# Editing a nanobody against a ChsH2 OB-fold protein

The target is a ChsH2 C-terminal OB-fold domain-containing protein from Actinomycetes, possibly just one domain of it.

Target sequence: MNSYPTVQRDDSSAAFYDAASRGELQLKADGSGGVWPPQASLDPGDPDVTLQPVIASGGGTLMSWSVVHQAPHPLLAGAVPYVSAVVELSEGPWLFVRLYGDVEQCAVGAKVHVRFDSTGSQDQPGEVVPVFELGAG

Starting nanobody, numbered sequentially along the chain: EVQLVESGGGLVQAGGSLRLSCAASGSLSSALMMRWYRQAPGKQRELVASIMRDGNPGYVDSVKGRFTISRDNAENTLYLQMNSLKPEDTAVYYCWDARDYSGSKSYWGQGTQVTVSS

The two are predicted to dock like this:
């Protein structure tokens, strides 16, 4: 399994990474049945309304993927080859994520499920991040 | 460059019905989320109903049981069936859709007038 780069939070992402440390994928809800990605804070159709946190089921389907063979940054040189993917969560939002599993089993509509990986090292730990695996979980 | 065009508004007596349509043009993709909003004279624009790509609808309490939202994903068209109309439903009705979840690709229609006479 190729390494994931160390991740550090900022103020706007703190709640997301707190949830990830508990094994929870936090999304946002608008109260009319819509579910929004983690970084959303305001309802763009009604910007005076603050979106509220909600925990995703963790399931989804694969929409697209790309095998990355050439590291876009020297820190990722040990990570290649890796799979970047777009997944559609069962709640609706699409996420851009790292995907694990047998790449020959990638197909549009394949089931995927969230997994939570530690980043960093024992000496300098990073955040826990959500990644996805092929399979129903 | 998505354009949303509402139609079906008009004048109707209380207790009557209207069916609004909203068609997207200039786009080959389905909207991820579509909504109807309305704005009465002198009031803030308010949500009426929403529908997700999978057809899951939501309504505000004042219209539940009277209004039905639906969408045709193949034609990227949104509908609002409005029954048992009341004078309080008088407003300009706006279609809204989101093409991404950041809100940076969300679009408004120009509105269609609905007038309910007593």
């Amino acid at each position: 399994m190729n390494s994931y780069p160390t991740v550090q939070r900022d103020d706007s992402s703190a709640a997301f990474y707190d949830a990830a440390s508990r094994g929870e994928l936090q999304l946002k809800a608008d109260g009319s049945g819509g579910v929004w990605p983690p970084q959303a804070s305001l309802d763009p159709g009604d910007p005076d309304v603050t979106l509220q946190p909600v925990i995703a089921s963790g399931g989804g389907t694969l929409m697209s993927w790309s095998v990355v063979h050439q590291a876009p940054h020297p820190l990722l040189a040990g990570a290649v080859p890796y799979v970047s993917a777009v997944v559609e969560l069962s709640e609706g939002p699409w996420l851009f994520v790292r995907l694990y599993g047998d790449v020959e089993q990638c197909a549009v509509g394949a089931k995927v499920h969230v997994r939570f990986d530690s980043t960093g090292s024992q000496d300098q730990p990073g955040e826990v991040v959500p990644v996805f695996e092929l399979g129903a979980g | 460059e998505v354009q949303l065009v509402e139609s079906g508004g008009g004048l109707v007596q209380a207790g009557g019905s209207l069916r609004l349509s909203c068609a997207a043009s200039g786009s080959l993709s389905s909207a991820l989320m579509m909504r109807w909003y309305r704005q009465a004279p002198g009031k803030q624009r308010e949500l009426v109903a929403s529908i997700m790509r999978d057809g899951n609808p939501g309504y505000v309490d004042s219209v539940k049981g009277r209004f039905t939202i639906s969408r045709d994903n193949a034609e990227n068209t949104l509908y609002l069936q409005m029954n048992s109309l009341k004078p309080e439903d008088t407003a300009v009705y706006y279609c809204w859709d989101a093409r991404d979840y950041s809100g940076s690709k969300s679009y408004w229609g120009q509105g269609t007038q609905v007038t309910v006479s007593s």

Every structure and outcome here is a computed prediction, and none rests on a binding experiment.

## Mutant 1

The first edit puts tryptophan in place of Tyr101 in the nanobody's CDR3. The starting design has no reliable pose, so the tyrosine's contacts are unknown.

This edit is expected to enhance affinity, and the mutant becomes the baseline, the design that further edits build on. Trp101 rests against target Trp36, Pro37, Gly92 and Pro93. Its broad indole ring probably suits this patch of aromatic and proline rings.

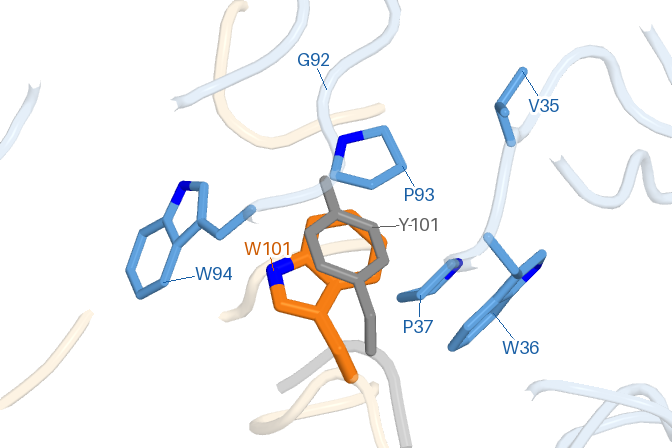
Tryptophan (orange) in place of Tyr101 (gray), with target residues in blue, including Trp36, Pro37, Gly92 and Pro93. In every panel, a dashed line is a polar contact in that particular model; the text goes by what most predictions agree on, which may be fewer bonds.

## Mutant 2

Methionine goes in place of Ser50, a CDR2 residue that hydrogen-bonds to Ser32 in a target loop.

The change is predicted to be severely damaging, and no dependable pose emerges. Methionine cannot donate a side-chain hydrogen bond, which may matter beside this polar loop.

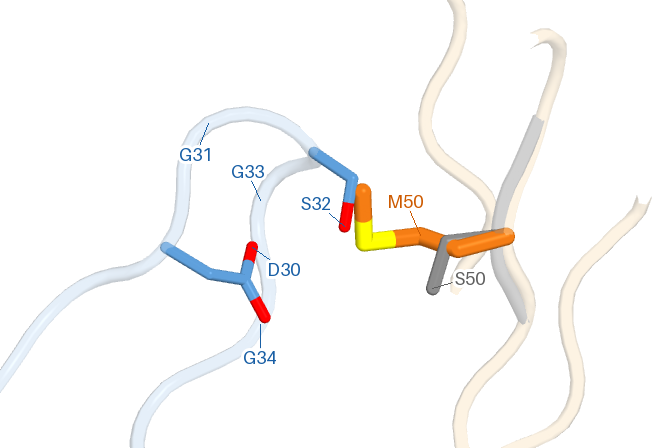
Methionine at position 50, overlaid on the baseline pose near target Ser32 and Gly33.

## Mutant 3

In CDR3, tryptophan in place of Gly103 alters a residue that grazes target Pro44.

Affinity is expected to fall sharply, and the binding mode becomes uncertain. There may be too little room, or CDR3 may need a backbone shape that glycine adopts most easily.

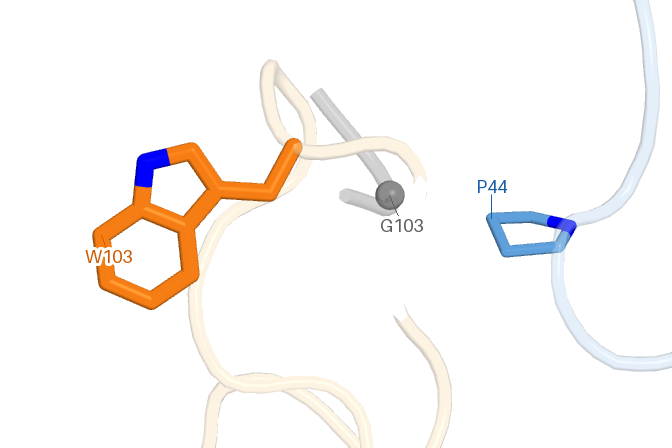
Tryptophan at position 103, overlaid on the baseline pose beside target Pro44.

## Mutant 4

Next comes aspartate in place of Ser50, the hydrogen-bond partner of target Ser32.

This is predicted to be highly damaging, with no settled pose. Like methionine, charged aspartate lacks a side-chain donor, and it may also be repelled by target Asp30.

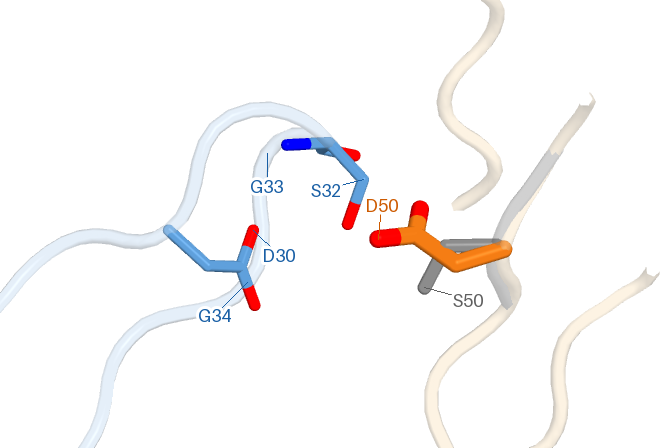
Aspartate at position 50, overlaid on the baseline pose near target Asp30 and Ser32.

## Mutant 5

Three edits come together: phenylalanine in place of Leu32, isoleucine in place of Trp101 and phenylalanine in place of Gly103. Leu32, in CDR1, lies against target Trp94, while Trp101 covers the target's Trp36 patch and Gly103 skims its Pro44.

The set is expected to reduce affinity greatly, and the nanobody cannot be placed reliably. Losing the indole and crowding position 103 are both plausible causes, but the edits cannot be separated.

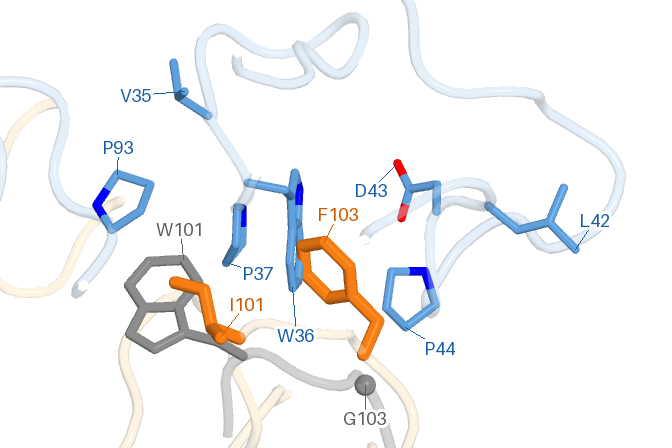
Isoleucine at 101 and phenylalanine at 103, overlaid on the baseline pose near target Trp36, Pro37 and Pro44.

## Mutant 6

Alanine in place of Gly58 adds a methyl group where CDR2 lightly touches target Ser32.

The edit is predicted to be tolerated, and the baseline keeps glycine. Ala58 sits more snugly against target Ser32, but so small a contact apparently adds little.

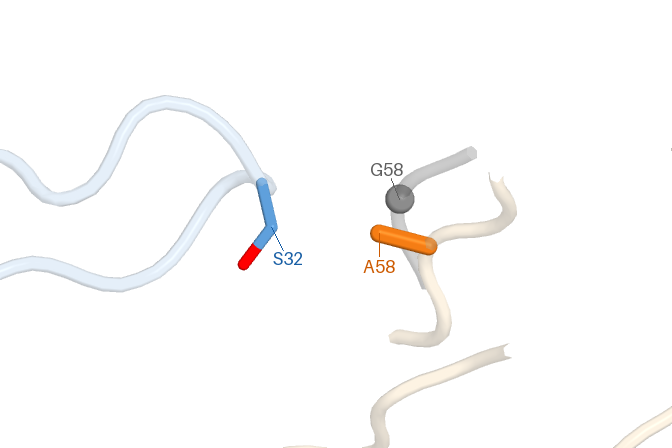
Alanine in place of Gly58, next to target Ser32.

## Mutant 7

This mutant has tyrosine in place of Arg53, a CDR2 residue that forms a salt bridge with Glu88 on a target strand.

A steep drop in affinity is expected, and the pose is no longer trustworthy. Neutral tyrosine cannot replace the charge pairing, which likely helps anchor CDR2.

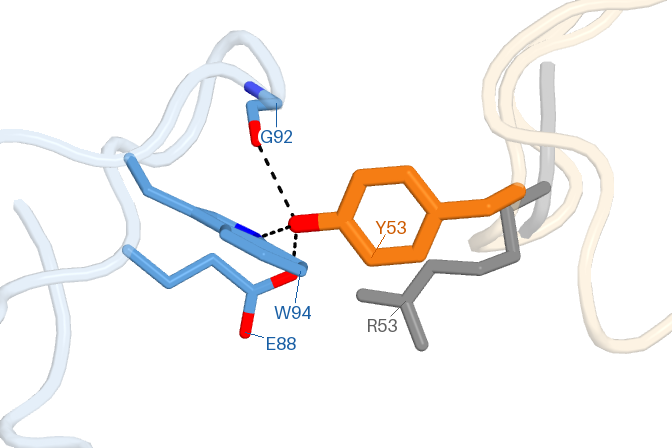
Tyrosine in place of Arg53, with target Glu88, Gly92 and Trp94.

## Mutant 8

Glycine in place of Ser106 removes a CDR3 side chain at a position that just reaches target Pro44.

The prediction is that this is very damaging, leaving no clear pose. That faint contact does not explain the result, though glycine might make the loop too flexible.

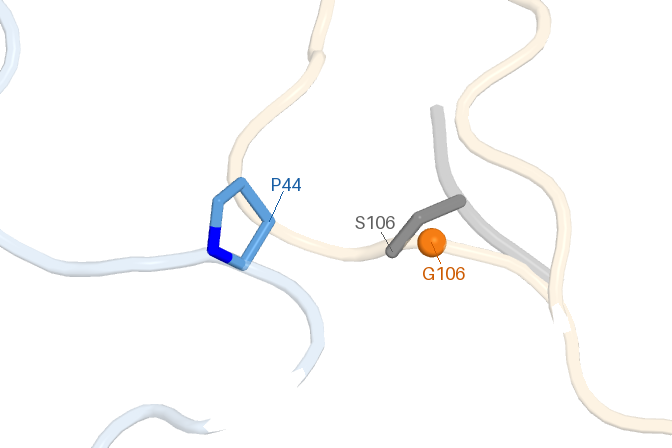
Glycine at position 106, overlaid on the baseline pose near target Pro44.

## Mutant 9

Tyrosine goes in place of each of Arg35, Arg53 and Gly58. Arg35, in CDR1, forms salt bridges with target Asp30, Asp43 and Asp46. Arg53 pairs with target Glu88, and Gly58 brushes target Ser32.

Together they are expected to reduce affinity drastically, and no convincing complex forms. Tyrosine at 53 is already very damaging alone, so the cost of losing Arg35 is unknown, although its three acidic partners suggest that its charge matters.

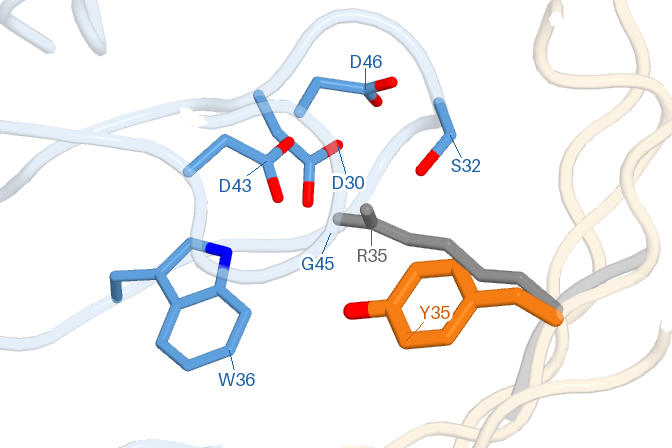
Tyrosine at position 35, overlaid on the baseline pose among target Asp30, Asp43 and Asp46.

## Mutant 10

Here the edit is leucine in place of Gly103, at the edge of target Pro44.

It is predicted to be strongly damaging, with the pose left unresolved. Leucine is smaller than tryptophan yet also fares badly, suggesting that this position needs very little bulk or glycine's backbone freedom.

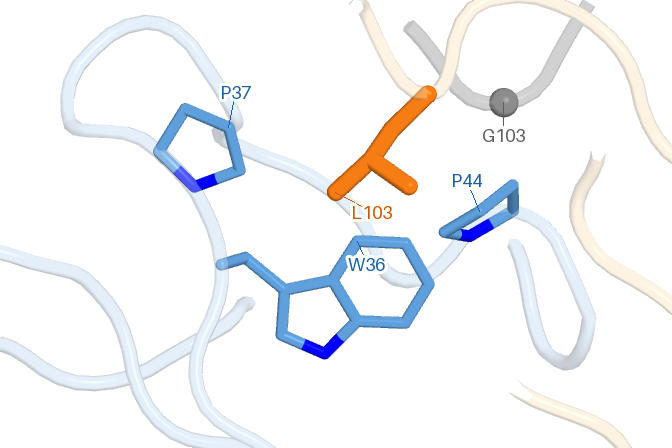
Leucine in place of Gly103, with target Trp36, Pro37 and Pro44.

## Mutant 11

This mutant combines leucine in place of Arg53, tyrosine in place of Trp101 and glycine in place of Ser102. Arg53 pairs with target Glu88, Trp101 lies on the target's Trp36 patch, and Ser102 in CDR3 has no consistent contact.

Much lower affinity is expected, and no reliable pose remains. Losing the salt bridge and shrinking the ring could both contribute, though no edit is isolated.

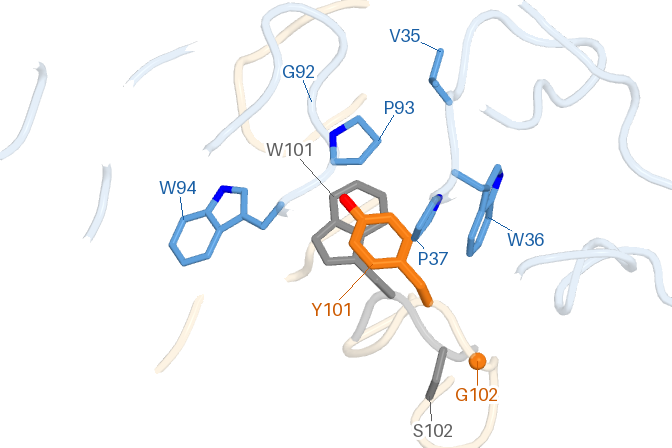
Tyrosine at 101 and glycine at 102, with target Trp36, Pro37, Gly92 and Pro93.

## Mutant 12

The edits are leucine in place of Ser30, tyrosine in place of Trp101 and histidine in place of Ser106. Ser30, in CDR1, makes no stable contact, Trp101 covers the target's Trp36 patch, and Ser106 grazes its Pro44.

The combination is predicted to be damaging. Leu30 finds no steady partner, and His106 only skims target Pro44. Tyr101 touches the same four residues as tryptophan and adds a hydrogen bond to the target's Gly92 backbone, while framework Trp108 loses contact with target Gly45. The smaller ring at 101 is a reasonable suspect given the first mutant, but the other edits may contribute.

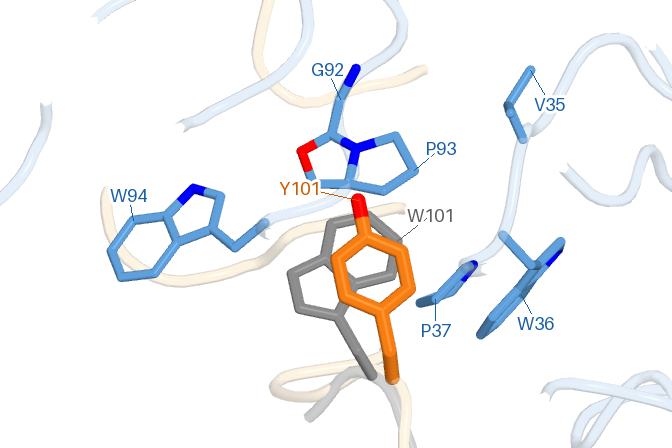
Tyrosine in place of Trp101, with target Trp36, Pro37, Gly92 and Pro93.

## Mutant 13

Tryptophan in place of Ala98 enlarges a CDR3 residue that lightly contacts target Trp36.

This edit is expected to reduce affinity. Trp98 presses against target Trp36 and Pro44, and nanobody Met33 gains contact with target Gly34, but Trp108 comes away from target Gly45. The large ring may make its contacts by shifting the surrounding interface out of its preferred fit.

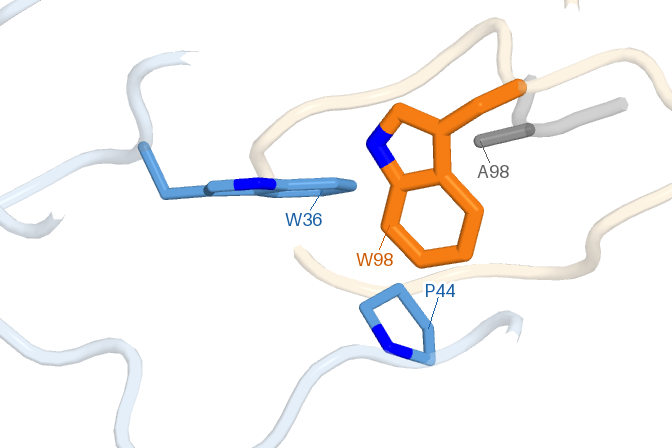
Tryptophan in place of Ala98, with target Trp36 and Pro44.

## Mutant 14

In CDR2, glutamine goes in place of Met52, which makes only glancing contact with target Gly34, Val35 and Glu91.

The edit is predicted to be advantageous, and this mutant becomes the baseline. Gln52 hydrogen-bonds to the backbone of target Glu91, and nanobody Met33 settles against target Gly34. These gains seem to outweigh a lost hydrogen bond between framework Tyr37 and the target's Gly45 backbone.

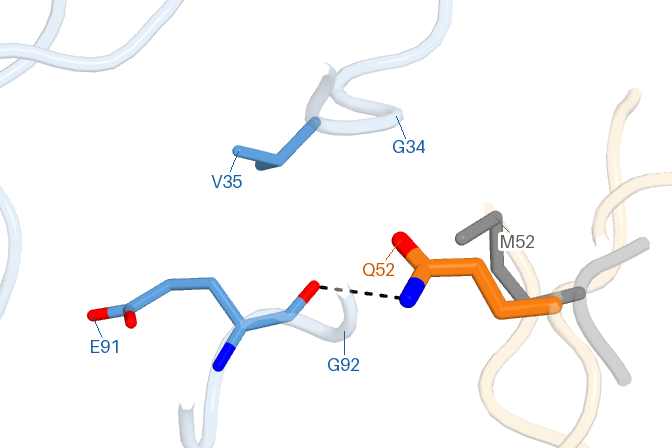
Glutamine in place of Met52, with target Gly34, Val35, Glu91 and Gly92.

## Mutant 15

Arginine in place of Ser50 changes the residue that hydrogen-bonds to target Ser32.

Affinity is expected to stay about level, so the edit is not kept. Arg50 hydrogen-bonds to the backbone of target Ser32 and Gly33 and lies against Ser32 and Gly34. Nanobody Tyr59 loses its backbone hydrogen bond with target Ser32, perhaps cancelling the gain. Serine and arginine both have side-chain donors, which may be what sets them apart from methionine and aspartate.

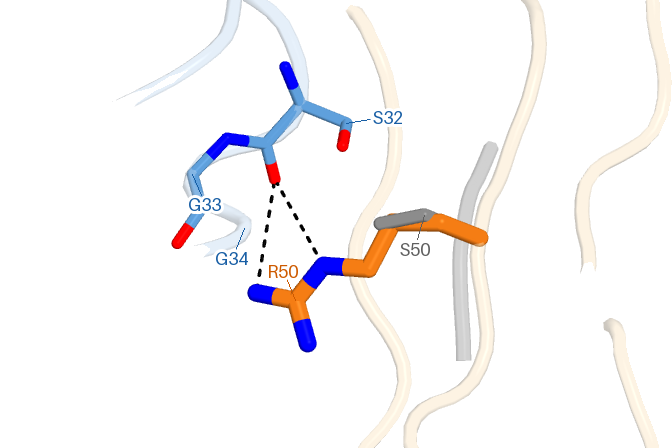
Arginine in place of Ser50, with target Ser32, Gly33 and Gly34.

## Mutant 16

Arginine in place of Ser50 now joins valine in place of Ala98 and aspartate in place of Lys105. Ser50 bonds to target Ser32, Ala98 brushes target Trp36, and Lys105 in CDR3 has no lasting contact.

The trio is predicted to be severely damaging and gives no credible pose. Since Arg50 alone is tolerated, suspicion falls on added bulk at 98 or the charge reversal at 105, given the target's acidic surface.

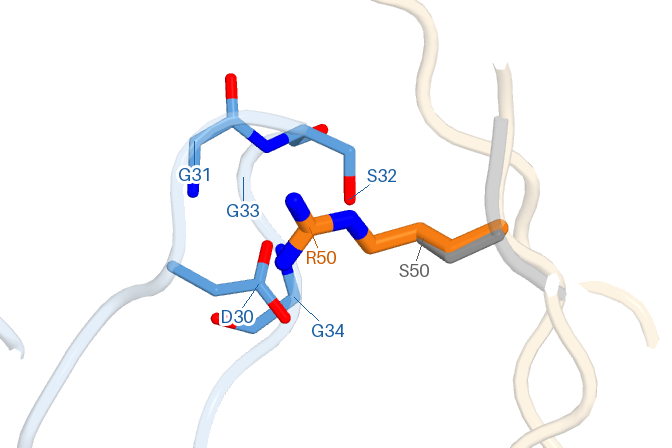
Arginine at position 50, overlaid on the baseline pose near target Ser32, Gly33 and Gly34.

## Mutant 17

This mutant carries arginine in place of Ser50, methionine in place of Gln52 and histidine in place of Ser106. In the baseline, Ser50 bonds to target Ser32, Gln52 bonds to the target's Glu91 backbone, and Ser106 has no steady contact.

The combination is expected to enhance affinity, and all three edits enter the baseline. Arg50 hydrogen-bonds to the side chain and backbone of target Ser32 and the backbone of Gly33, and His106 rests on target Pro44. Met52 returns to its glancing contacts, and Tyr59 again loses its bond to target Ser32. The arginine's bonds and the histidine's ring contact may together outweigh those losses, but no single edit can be credited.

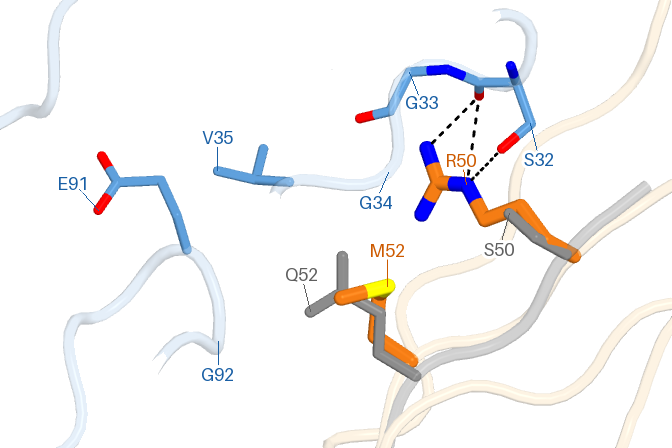
Arginine at 50 and methionine at 52, with target Ser32, Gly33, Gly34 and Glu91.

## Mutant 18

Asparagine goes in place of Arg53, the salt-bridge partner of target Glu88.

A large loss of affinity is expected, with no secure pose. As with tyrosine, the charge is gone, so polarity alone appears insufficient here.

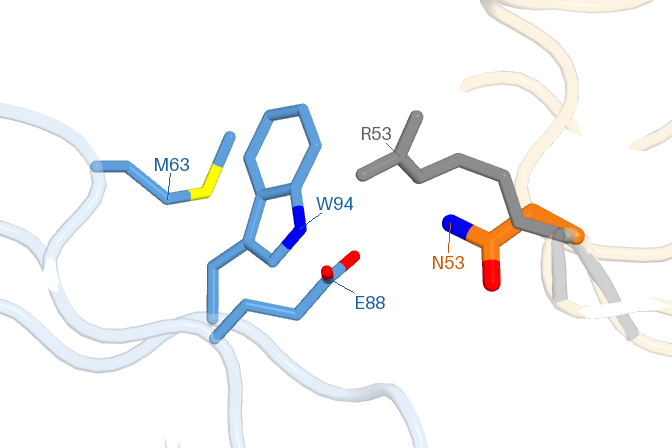
Asparagine at position 53, overlaid on the baseline pose near target Met63, Glu88 and Trp94.

## The resulting design

Mutant 17 is the best overall, differing from the start by Arg50, Trp101 and His106. It is predicted to bind far better than the starting nanobody, although confidence in its modelled interface is only moderate.

Final sequence: EVQLVESGGGLVQAGGSLRLSCAASGSLSSALMMRWYRQAPGKQRELVARIMRDGNPGYVDSVKGRFTISRDNAENTLYLQMNSLKPEDTAVYYCWDARDWSGSKHYWGQGTQVTVSS

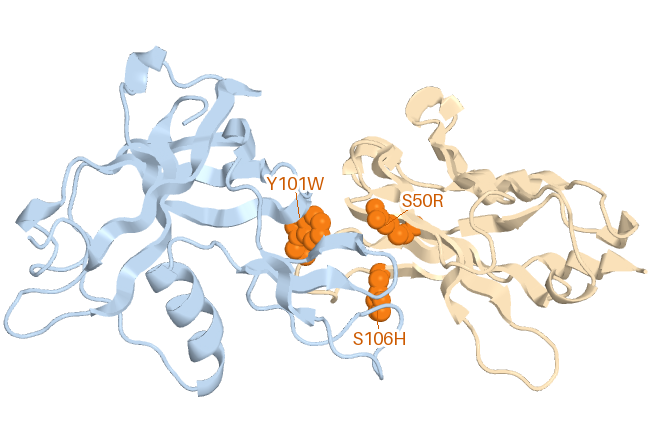
The final complex, with the target pale blue, the nanobody pale orange and side chains that differ from the start as orange spheres.

## What this target wants

The predictions favor tryptophan at nanobody position 101, spread over target Trp36, Pro37, Gly92, Pro93 and Trp94. They also favor positive charge facing the target's acids: Arg53 for Glu88 and, on less direct evidence, Arg35 for Asp30, Asp43 and Asp46. Position 50 appears to need a hydrogen-bond donor for the target's Ser32 loop. Arginine there pays off alongside Met52 and His106, whereas Gln52 helps in the Ser50 background.

The target's Pro44 to Asp46 loop is held by nanobody Tyr37, Trp96, His106 and Trp108. Nanobody Leu32, Met33 and Leu47 add packing against target Trp94, Trp36 and Ser32, respectively. Apart from the edits at 106, these supporting positions are not tested singly.

The predictions argue against neutral residues at 53, methionine or aspartate at 50, bulk at 98 or 103, and glycine at 106.